# Exploring a nanobody's interface with a DegV family protein

The target was a DegV family protein from Lactobacillus, possibly a single domain of it. The nanobody's site was a largely hydrophobic surface formed by a helix, neighboring strands and loops. All structures and binding effects described here were computed, and however reasonable they look, none was measured.

Target sequence: MKIALVTDSTSVLTDQEVKDNNINVVPIPVIVGDKEYLEGVNITSAELFEKQKQGAAFPKTSQPSMGQMIELCNKLHGEGYEAIIAITLSSGISGFYQNMVNMAHNNPEYNLYPYDSKMTVRLQGYLVLAAARMIKMAWNQKLF

Starting nanobody: EVQLVESGGGLVQAGGSLRLSCVASGITVEHAMLAWYRQPPGNERDWVATILQRLVLYADSVKGRFTVSRDNAKNTLYLQMNSLEPEDTATYYCWDLEGEIWGQGTLVTVSS

Predicted starting complex, target first:
């Protein structure tokens, strides 16, 4: 079974980890003051840190837009992925998990399986990497 | 914290059946990403199956013979093993993604 692995940018995976494990990372908007940014699009983690050092208000995060997730799921489905596992930041701090649950229900053709990491940042990233190792084992068995 | 306890292993003749249980505490199996692994004598651990919600993945060597299920009321994961072969002889472990925790294992021996 061809499985896609999806997570949000709060997992803080390195570019190498993303590439090596074929992970799909969806950017989460970051709000600094009254201005919204997308990490990896119009702000880097380094730039965000510098804004905090200069006395900007603490950044807030939200969730990926449902439009972004629909576009990604359509792309993955069209590329022949038979299932999508989405490891989200903690449902205790974001509505993203529940929105993915609703999307999975409303779009059964995606075969989408949300997973609430209950974490964020590097601990979420470690869970994503563990899931990627499991998927690689399933994938490699299919190639033999 | 998170604990996983496997049971149900034993000696069975080829062609026979066994059901393994993995009782969990510290996590809710209904929402967990759980897996079965096995370690044949003198060999590395091999992946057997994974379950997340309705998604179940099987290794090619067990597909059609093994079935994973859950009992949410008992917080228990099952592995139903049918048409057992001597090559299925191994210590079987359950695994949970959240804790990256292994149980202590249960030995299955399939005699020819």
């Amino acid at each position: 079974m061809k499985i896609a692995l999806v997570t949000d940018s709060t997992s803080v995976l390195t570019d190498q980890e993303v590439k090596d494990n074929n992970i799909n990372v969806v950017p989460i908007p970051v709000i600094v003051g009254d201005k919204e940014y997308l990490e990896g699009v119009n702000i880097t983690s380094a730039e965000l840190f510098e804004k905090q050092k200069q006395g900007a208000a603490f950044p807030k995060t939200s969730q990926p837009s449902m439009g972004q997730m629909i576009e990604l799921c359509n792309k993955l489905h069209g590329e022949g992925y038979e299932a999508i596992i989405a490891i989200t930041l903690s449902s205790g701090i974001s509505g993203f998990y529940q929105n993915m649950v609703n999307m999975a229900h409303n779009n059964p053709e995606y075969n989408l399986y949300p997973y609430d990491s209950k974490m964020t940042v590097r601990l979420q990233g470690y869970l994503v990497l563990a899931a990627a190792r499991m998927i690689k084992m399933a994938w490699n068995q299919k190639l033999f | 914290e998170v604990q996983l306890v496997e049971s149900g292993g034993g000696l069975v003749q080829a062609g026979g059946s066994l059901r393994l249980s993995c009782v969990a505490s510290g996590i809710t199996v209904e929402h967990a990403m759980l897996a079965w692994y096995r370690q044949p004598p003198g060999n590395e651990r091999d992946w057997v199956a994974t379950i997340l919600q309705r998604l179940v993945l099987y290794a090619d060597s067990v597909k059609g013979r093994f079935t994973v299920s859950r009992d949410n009321a008992k917080n228990t994961l099952y592995l139903q093993m049918n048409s057992l072969e001597p090559e299925d002889t191994a210590t079987y472990y359950c695994w949970d993604l959240e804790g990256e925790i292994w149980g202590q294992g249960t030995l299955v021996t399939v005699s020819s």

Each variant was made from, and compared with, the best design up to that point, called the parent.

## Q to L at position 53, R to I at 54, L to V at 55

In the nanobody's CDR2 loop, Q53 lay against target Y113 and hydrogen-bonded to the target backbone at P114. R54 grazed target Y113, and L55 nestled among target M1, A83, I85 and Y113.

With all three replaced, predicted affinity fell sharply. No reliable pose emerged. Leucine cannot make glutamine's side-chain hydrogen bond and valine has less reach than leucine, so several losses may have contributed.

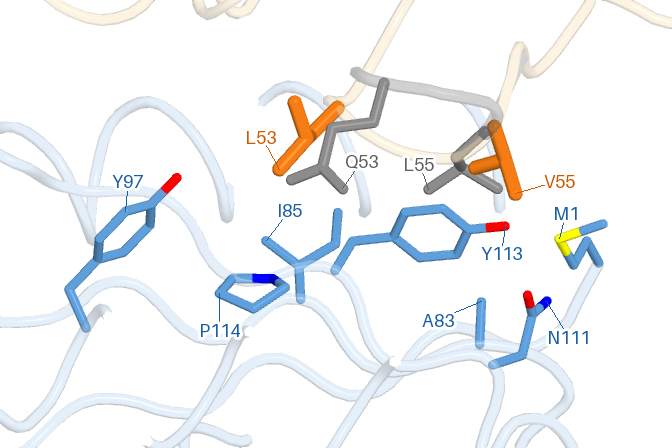
Q to L at 53 and L to V at 55 overlaid on the parent's pose, with old side chains gray, new ones orange and target residues, including I85, Y113 and P114, blue. The close-ups each come from a single predicted structure, whose polar contacts are dashed; the description keeps to bonds found in a majority of the models.

## E to Y at position 98

E98, in CDR3, formed a salt bridge with target K118. Tyrosine here was predicted to be very damaging.

Y98 leaned on target Y126, and the nanobody shifted. CDR1 gained contacts, but L52 and Q53 left target Y113, and Q53 lost its hydrogen bond. Accommodating the large ring probably pulled CDR2 out of place.

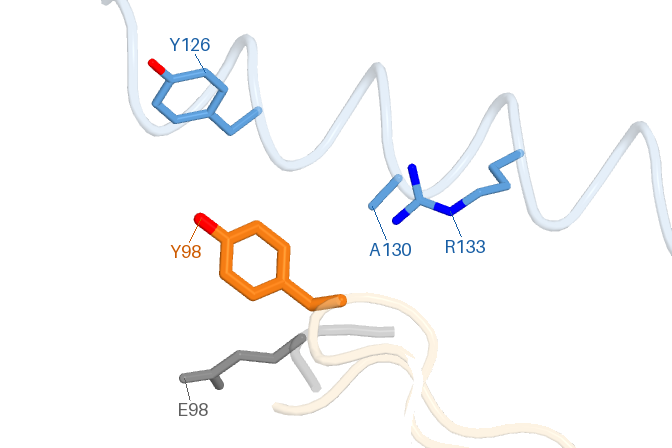
E to Y at 98 near target Y126, A130 and R133, with the parent overlaid on the new pose.

## L to F at position 52

L52, in CDR2, rested against target I85 and Y113. Phenylalanine was predicted to be tolerated, with no clear gain, so the parent stayed.

The ring met target Y113 and Y115, while the nanobody's M33 traded target M134 for I85. One set of hydrophobic contacts had apparently replaced another of similar value.

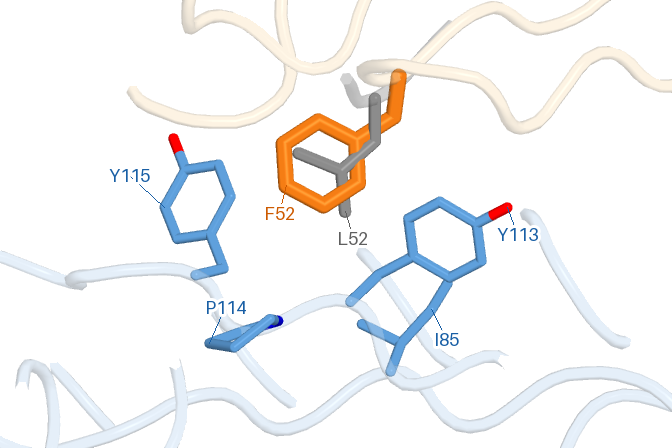
L to F at 52 beside target I85, Y113 and Y115.

## L to V at position 55

This variant changed only L55, which sat among target M1, A83, I85 and Y113. It underperformed badly in silico and could not be placed with confidence.

Valine is also hydrophobic, but it is shorter and branches closer to the backbone, so it probably failed to fill the patch. This substitution alone could have accounted for the first variant's decline.

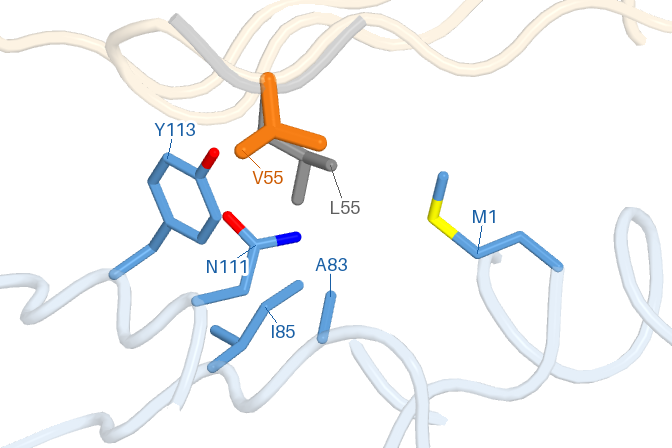
L to V at 55 on the parent's pose, among target M1, A83, I85 and Y113.

## T to R at position 50, L to N at 57, E to L at 98

In CDR2, T50 touched target M134 and L57 touched target M1 and I3; in CDR3, E98 paired with target K118. The combination was computed to be strongly unfavorable.

No dependable pose was found. A long, charged arginine beside target M134 was one plausible cause, though the three effects could not be separated.

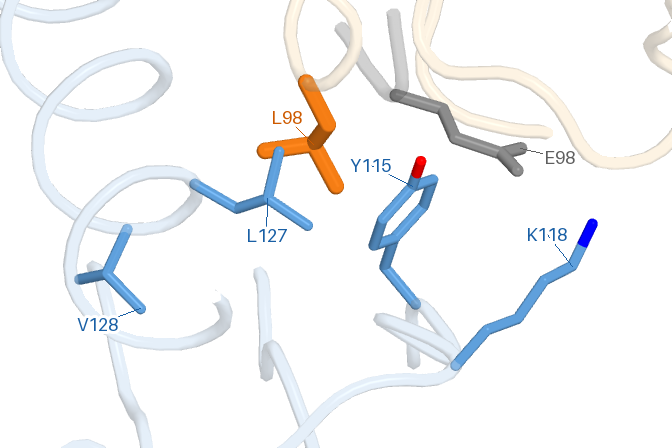
E to L at 98 on the parent's pose, near target Y115, K118 and L127.

## H to R at position 31, L to Y at 57

H31, in CDR1, only brushed target Y115, while L57 contacted target M1 and I3. Predicted affinity hardly moved, and neither substitution was kept.

R31 remained peripheral. Y57 lay against target I3 and A138, and framework residue W47 lost contact with target Q141. Position 57 seemed to have room for a larger side chain.

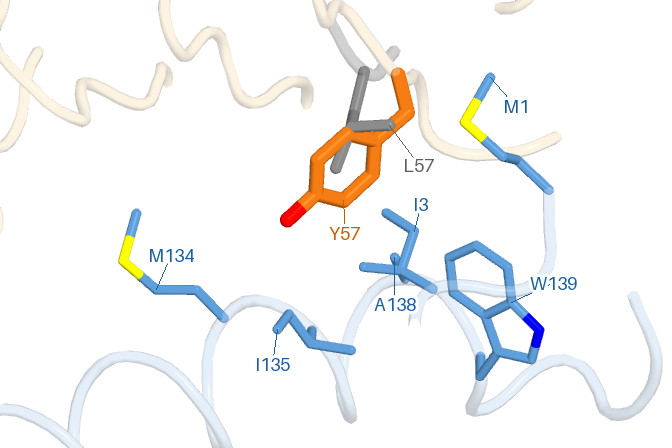
L to Y at 57 near target M1, I3, A138 and W139.

## L to F at position 57, L to N at 97

L57 met target M1 and I3, and L97, in CDR3, fitted against target Y115, A130 and A131. Replacing both caused a steep fall in predicted affinity.

The pose became uncertain. Since an aromatic ring had just been tolerated at 57, suspicion fell on N97, a polar amide facing a nonpolar surface, but it was not tested alone.

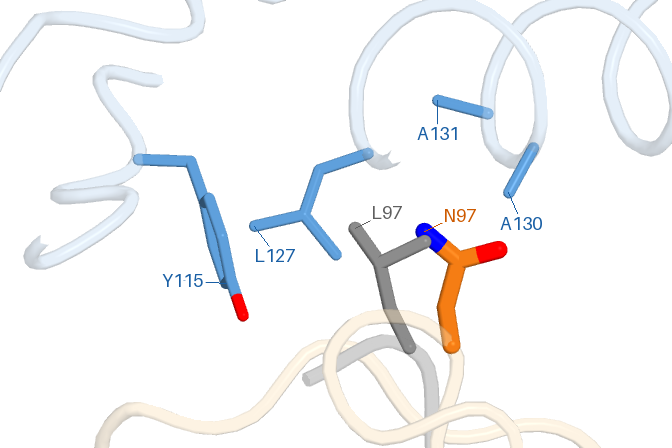
L to N at 97 on the parent's pose, beside target Y115, L127, A130 and A131.

## E to A at position 98

Alanine removed the carboxylate that paired with target K118. The substitution was predicted to be advantageous, and this variant became the parent.

A98 made only glancing contact with target Y115 and L127, too little to explain the gain. Exposed salt bridges often contribute little, and glutamate may have paid a price for shedding water near hydrophobic residues. Alanine would avoid that cost without tyrosine's bulk.

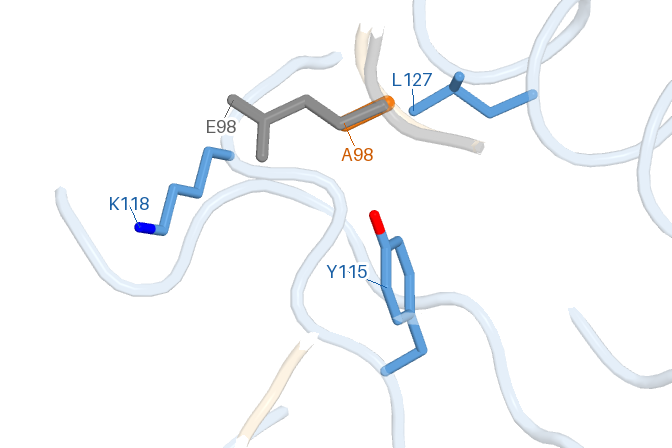
E to A at 98 near target Y115, K118 and L127.

## Q to L at position 53, V to T at 56, A to D at 98

Q53 held target Y113 and the P114 backbone, V56 had no consistent partner, and A98 skimmed target Y115 and L127. In silico, the variant underperformed its new parent by a wide margin.

It adopted a different pose, with L53 on target I87 and Y115, T56 just reaching target Y113, and D98 salt-bridged to target R133. Losing a hydrogen bond and restoring a negative charge may both have unsettled the original arrangement.

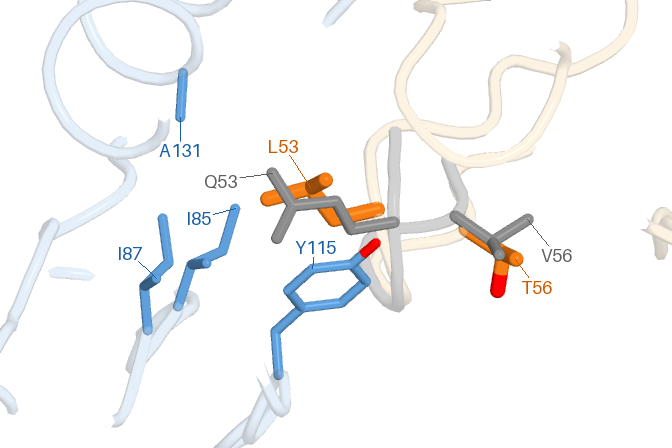
Q to L at 53 and V to T at 56 with target I85, I87 and Y115, the parent overlaid on the new pose.

## W to F at position 95

W95, in CDR3, pressed against target M134. The smaller ring was computed to be highly unfavorable.

F95 made no lasting contact with the target. L52 and Q53 also lost their packing against target Y113, as did L97 against target Y115. Tryptophan's bulk therefore seemed to support the seating of both loops.

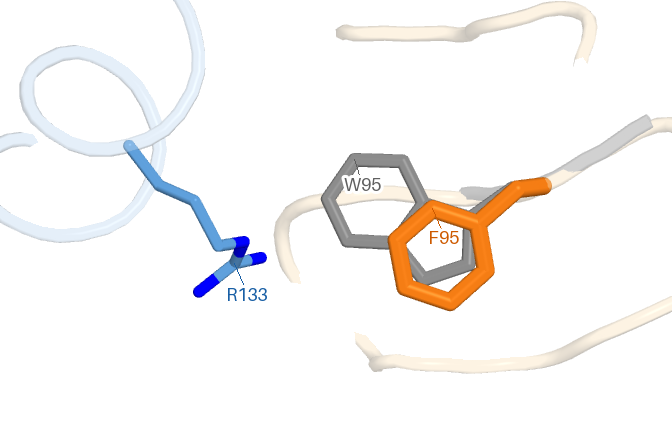
W to F at 95 near target R133, with the parent overlaid on the new pose.

## L to M at position 52, L to P at 55

Both leucines contacted target I85 and Y113, and L55 also reached target M1 and A83. The pair of substitutions was predicted to be severely damaging.

There was no trustworthy pose to inspect. Proline was the likelier cause, since it shortens the side chain at an already sensitive position and restricts the loop's backbone, although methionine could have contributed.

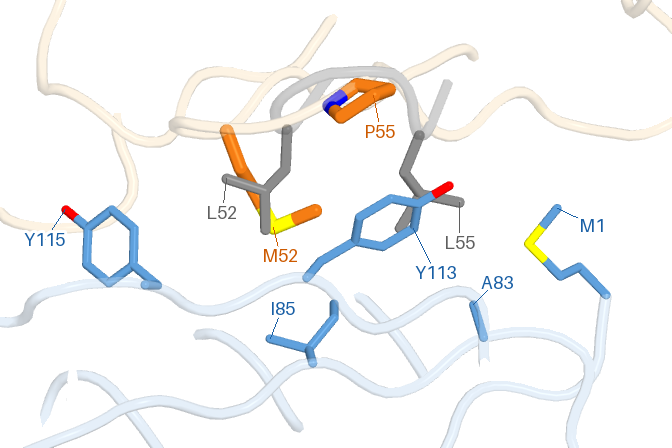
L to M at 52 and L to P at 55 near target M1, A83, I85 and Y113.

## V to L at position 56, L to R at 57

V56 had no stable contact, while L57 lay on target M1 and I3. Predicted affinity rose, and both substitutions joined A98 in the parent.

L56 lightly touched target W139. R57 ran along target A138 and W139 and hydrogen-bonded to the A138 backbone. Nearby, T50 gained target W139, R54 gained target Y113 and L55 gained target I3, although W47 lost target Q141 and L52 lost target Y113. Engaging the target's tryptophan probably helped, but neither substitution could be credited alone.

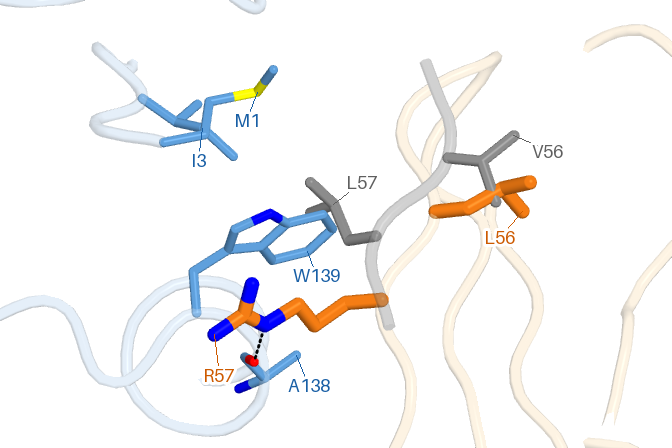
V to L at 56 and L to R at 57 near target M1, I3, A138 and W139.

## R to K at position 57

R57 contacted target A138 and W139 and donated a hydrogen bond to the A138 backbone. Lysine left predicted affinity essentially unchanged, so the parent kept arginine.

K57 preserved the packing without the hydrogen bond, suggesting that this bond added little.

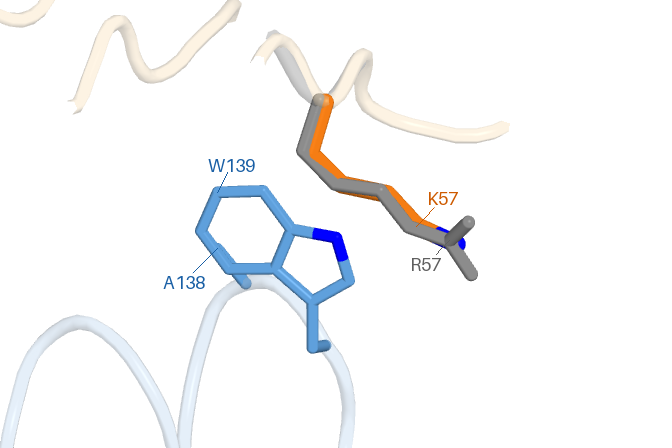
R to K at 57 beside target A138 and W139.

## T to V at position 50, L to F at 52, R to D at 57

T50 now touched target M134 and W139, L52 touched target I85 and W139, and R57 engaged target A138 and W139. Together the substitutions were computed to be favorable, and all three were carried forward.

V50 kept threonine's partners with a wholly nonpolar side chain, and F52 spanned target I85, Y113 and Y115. D57 retained arginine's packing and hydrogen-bonded to the backbone of target W139. The L56 backbone also bonded to that tryptophan, and W47 gained target M134. Better hydrophobic matching and the new bonds may have worked together; F52 alone had been neutral in an earlier parent.

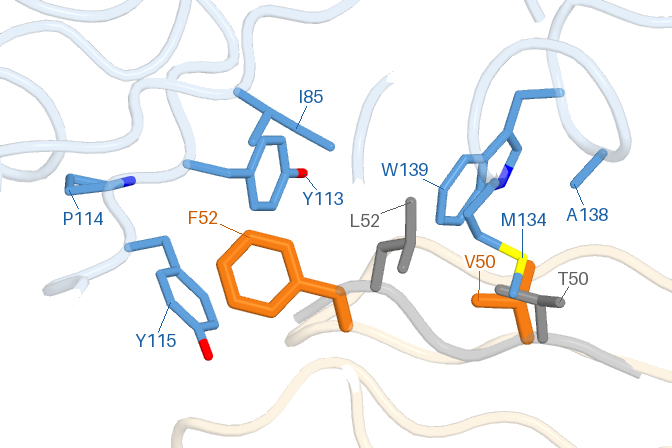
T to V at 50 and L to F at 52 among target I85, Y113, Y115, M134 and W139.

## A to M at position 35

A35, in CDR1, scarcely reached target M134. With methionine in its place, predicted affinity fell a long way.

M35 did pack against target M134, and M33 gained target I85 and Y115. However, W47 lost target M134 and M137, and V50 lost target M134. The longer side chain seemed to have displaced neighbors that already covered the helix well.

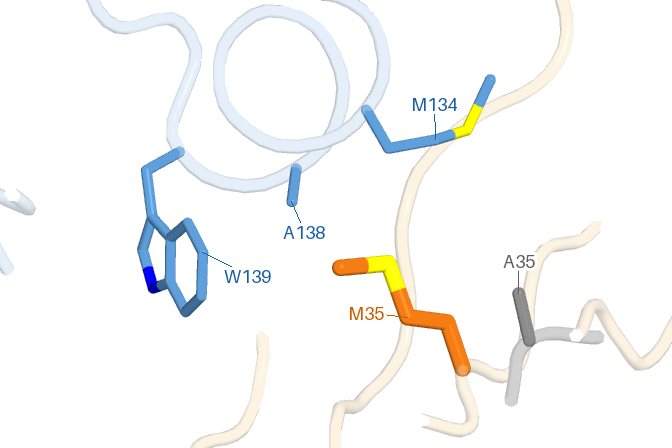
A to M at 35 near target M134, A138 and W139.

## L to R at position 55

In this parent, L55 was surrounded by target M1, I3, I85, Y113 and W139. Arginine was predicted to be highly damaging.

No convincing pose remained, probably because this hydrophobic cluster could not accommodate a long, charged side chain. Taken with the valine and proline variants, the result suggested that both shape and hydrophobicity mattered here.

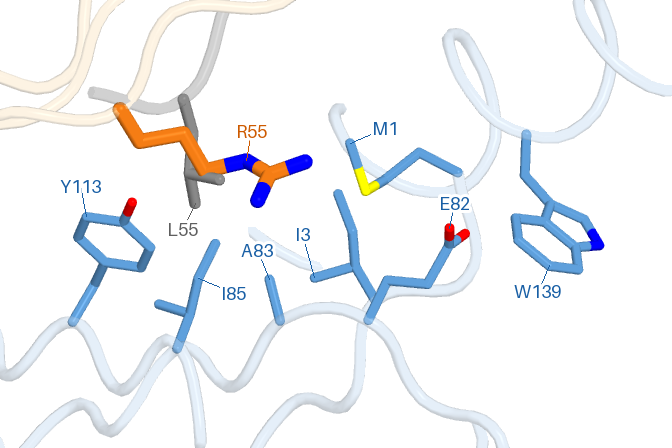
L to R at 55 on the parent's pose, among target M1, I3, I85, Y113 and W139.

## The resulting design

The best design carried V50, F52, L56, D57 and A98. It far outperformed the starting nanobody in silico, and its interface was modelled with confidence.

Final nanobody: EVQLVESGGGLVQAGGSLRLSCVASGITVEHAMLAWYRQPPGNERDWVAVIFQRLLDYADSVKGRFTVSRDNAKNTLYLQMNSLEPEDTATYYCWDLAGEIWGQGTLVTVSS

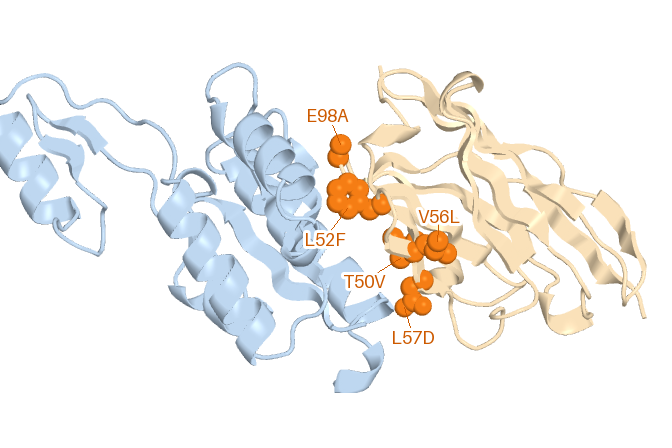
The final complex, with the target pale blue, the nanobody pale orange and side chains that differ from the start as orange spheres.

## What this target wants from a binder

The predictions favored a well-fitted hydrophobic surface across the target's strands and helix. On the strands, that meant leucine at nanobody position 55, phenylalanine or leucine at 52, and Q53 bonded to the backbone of target P114, although Q53 was never changed alone. On the helix, it meant a large aromatic W95 and a compact V50 against target M134, supported by M33, Y37 and W47. Nonpolar L97 covered target A130 and A131, and E100, which was never varied, paired with target R133.

At the edge of the site, the predictions favored packing and backbone hydrogen bonds around target A138 and W139, supplied by nanobody positions 56 and 57. Position 57 accepted either charge, while position 98 did best small and uncharged, even at the cost of a salt bridge.

The changes to avoid were a shorter or charged residue at 55, a smaller ring at 95, and bulk at 35 or 98. Less certainly, because they appeared only in combinations, the predictions also argued against arginine at 50, leucine at 53 and a polar residue at 97.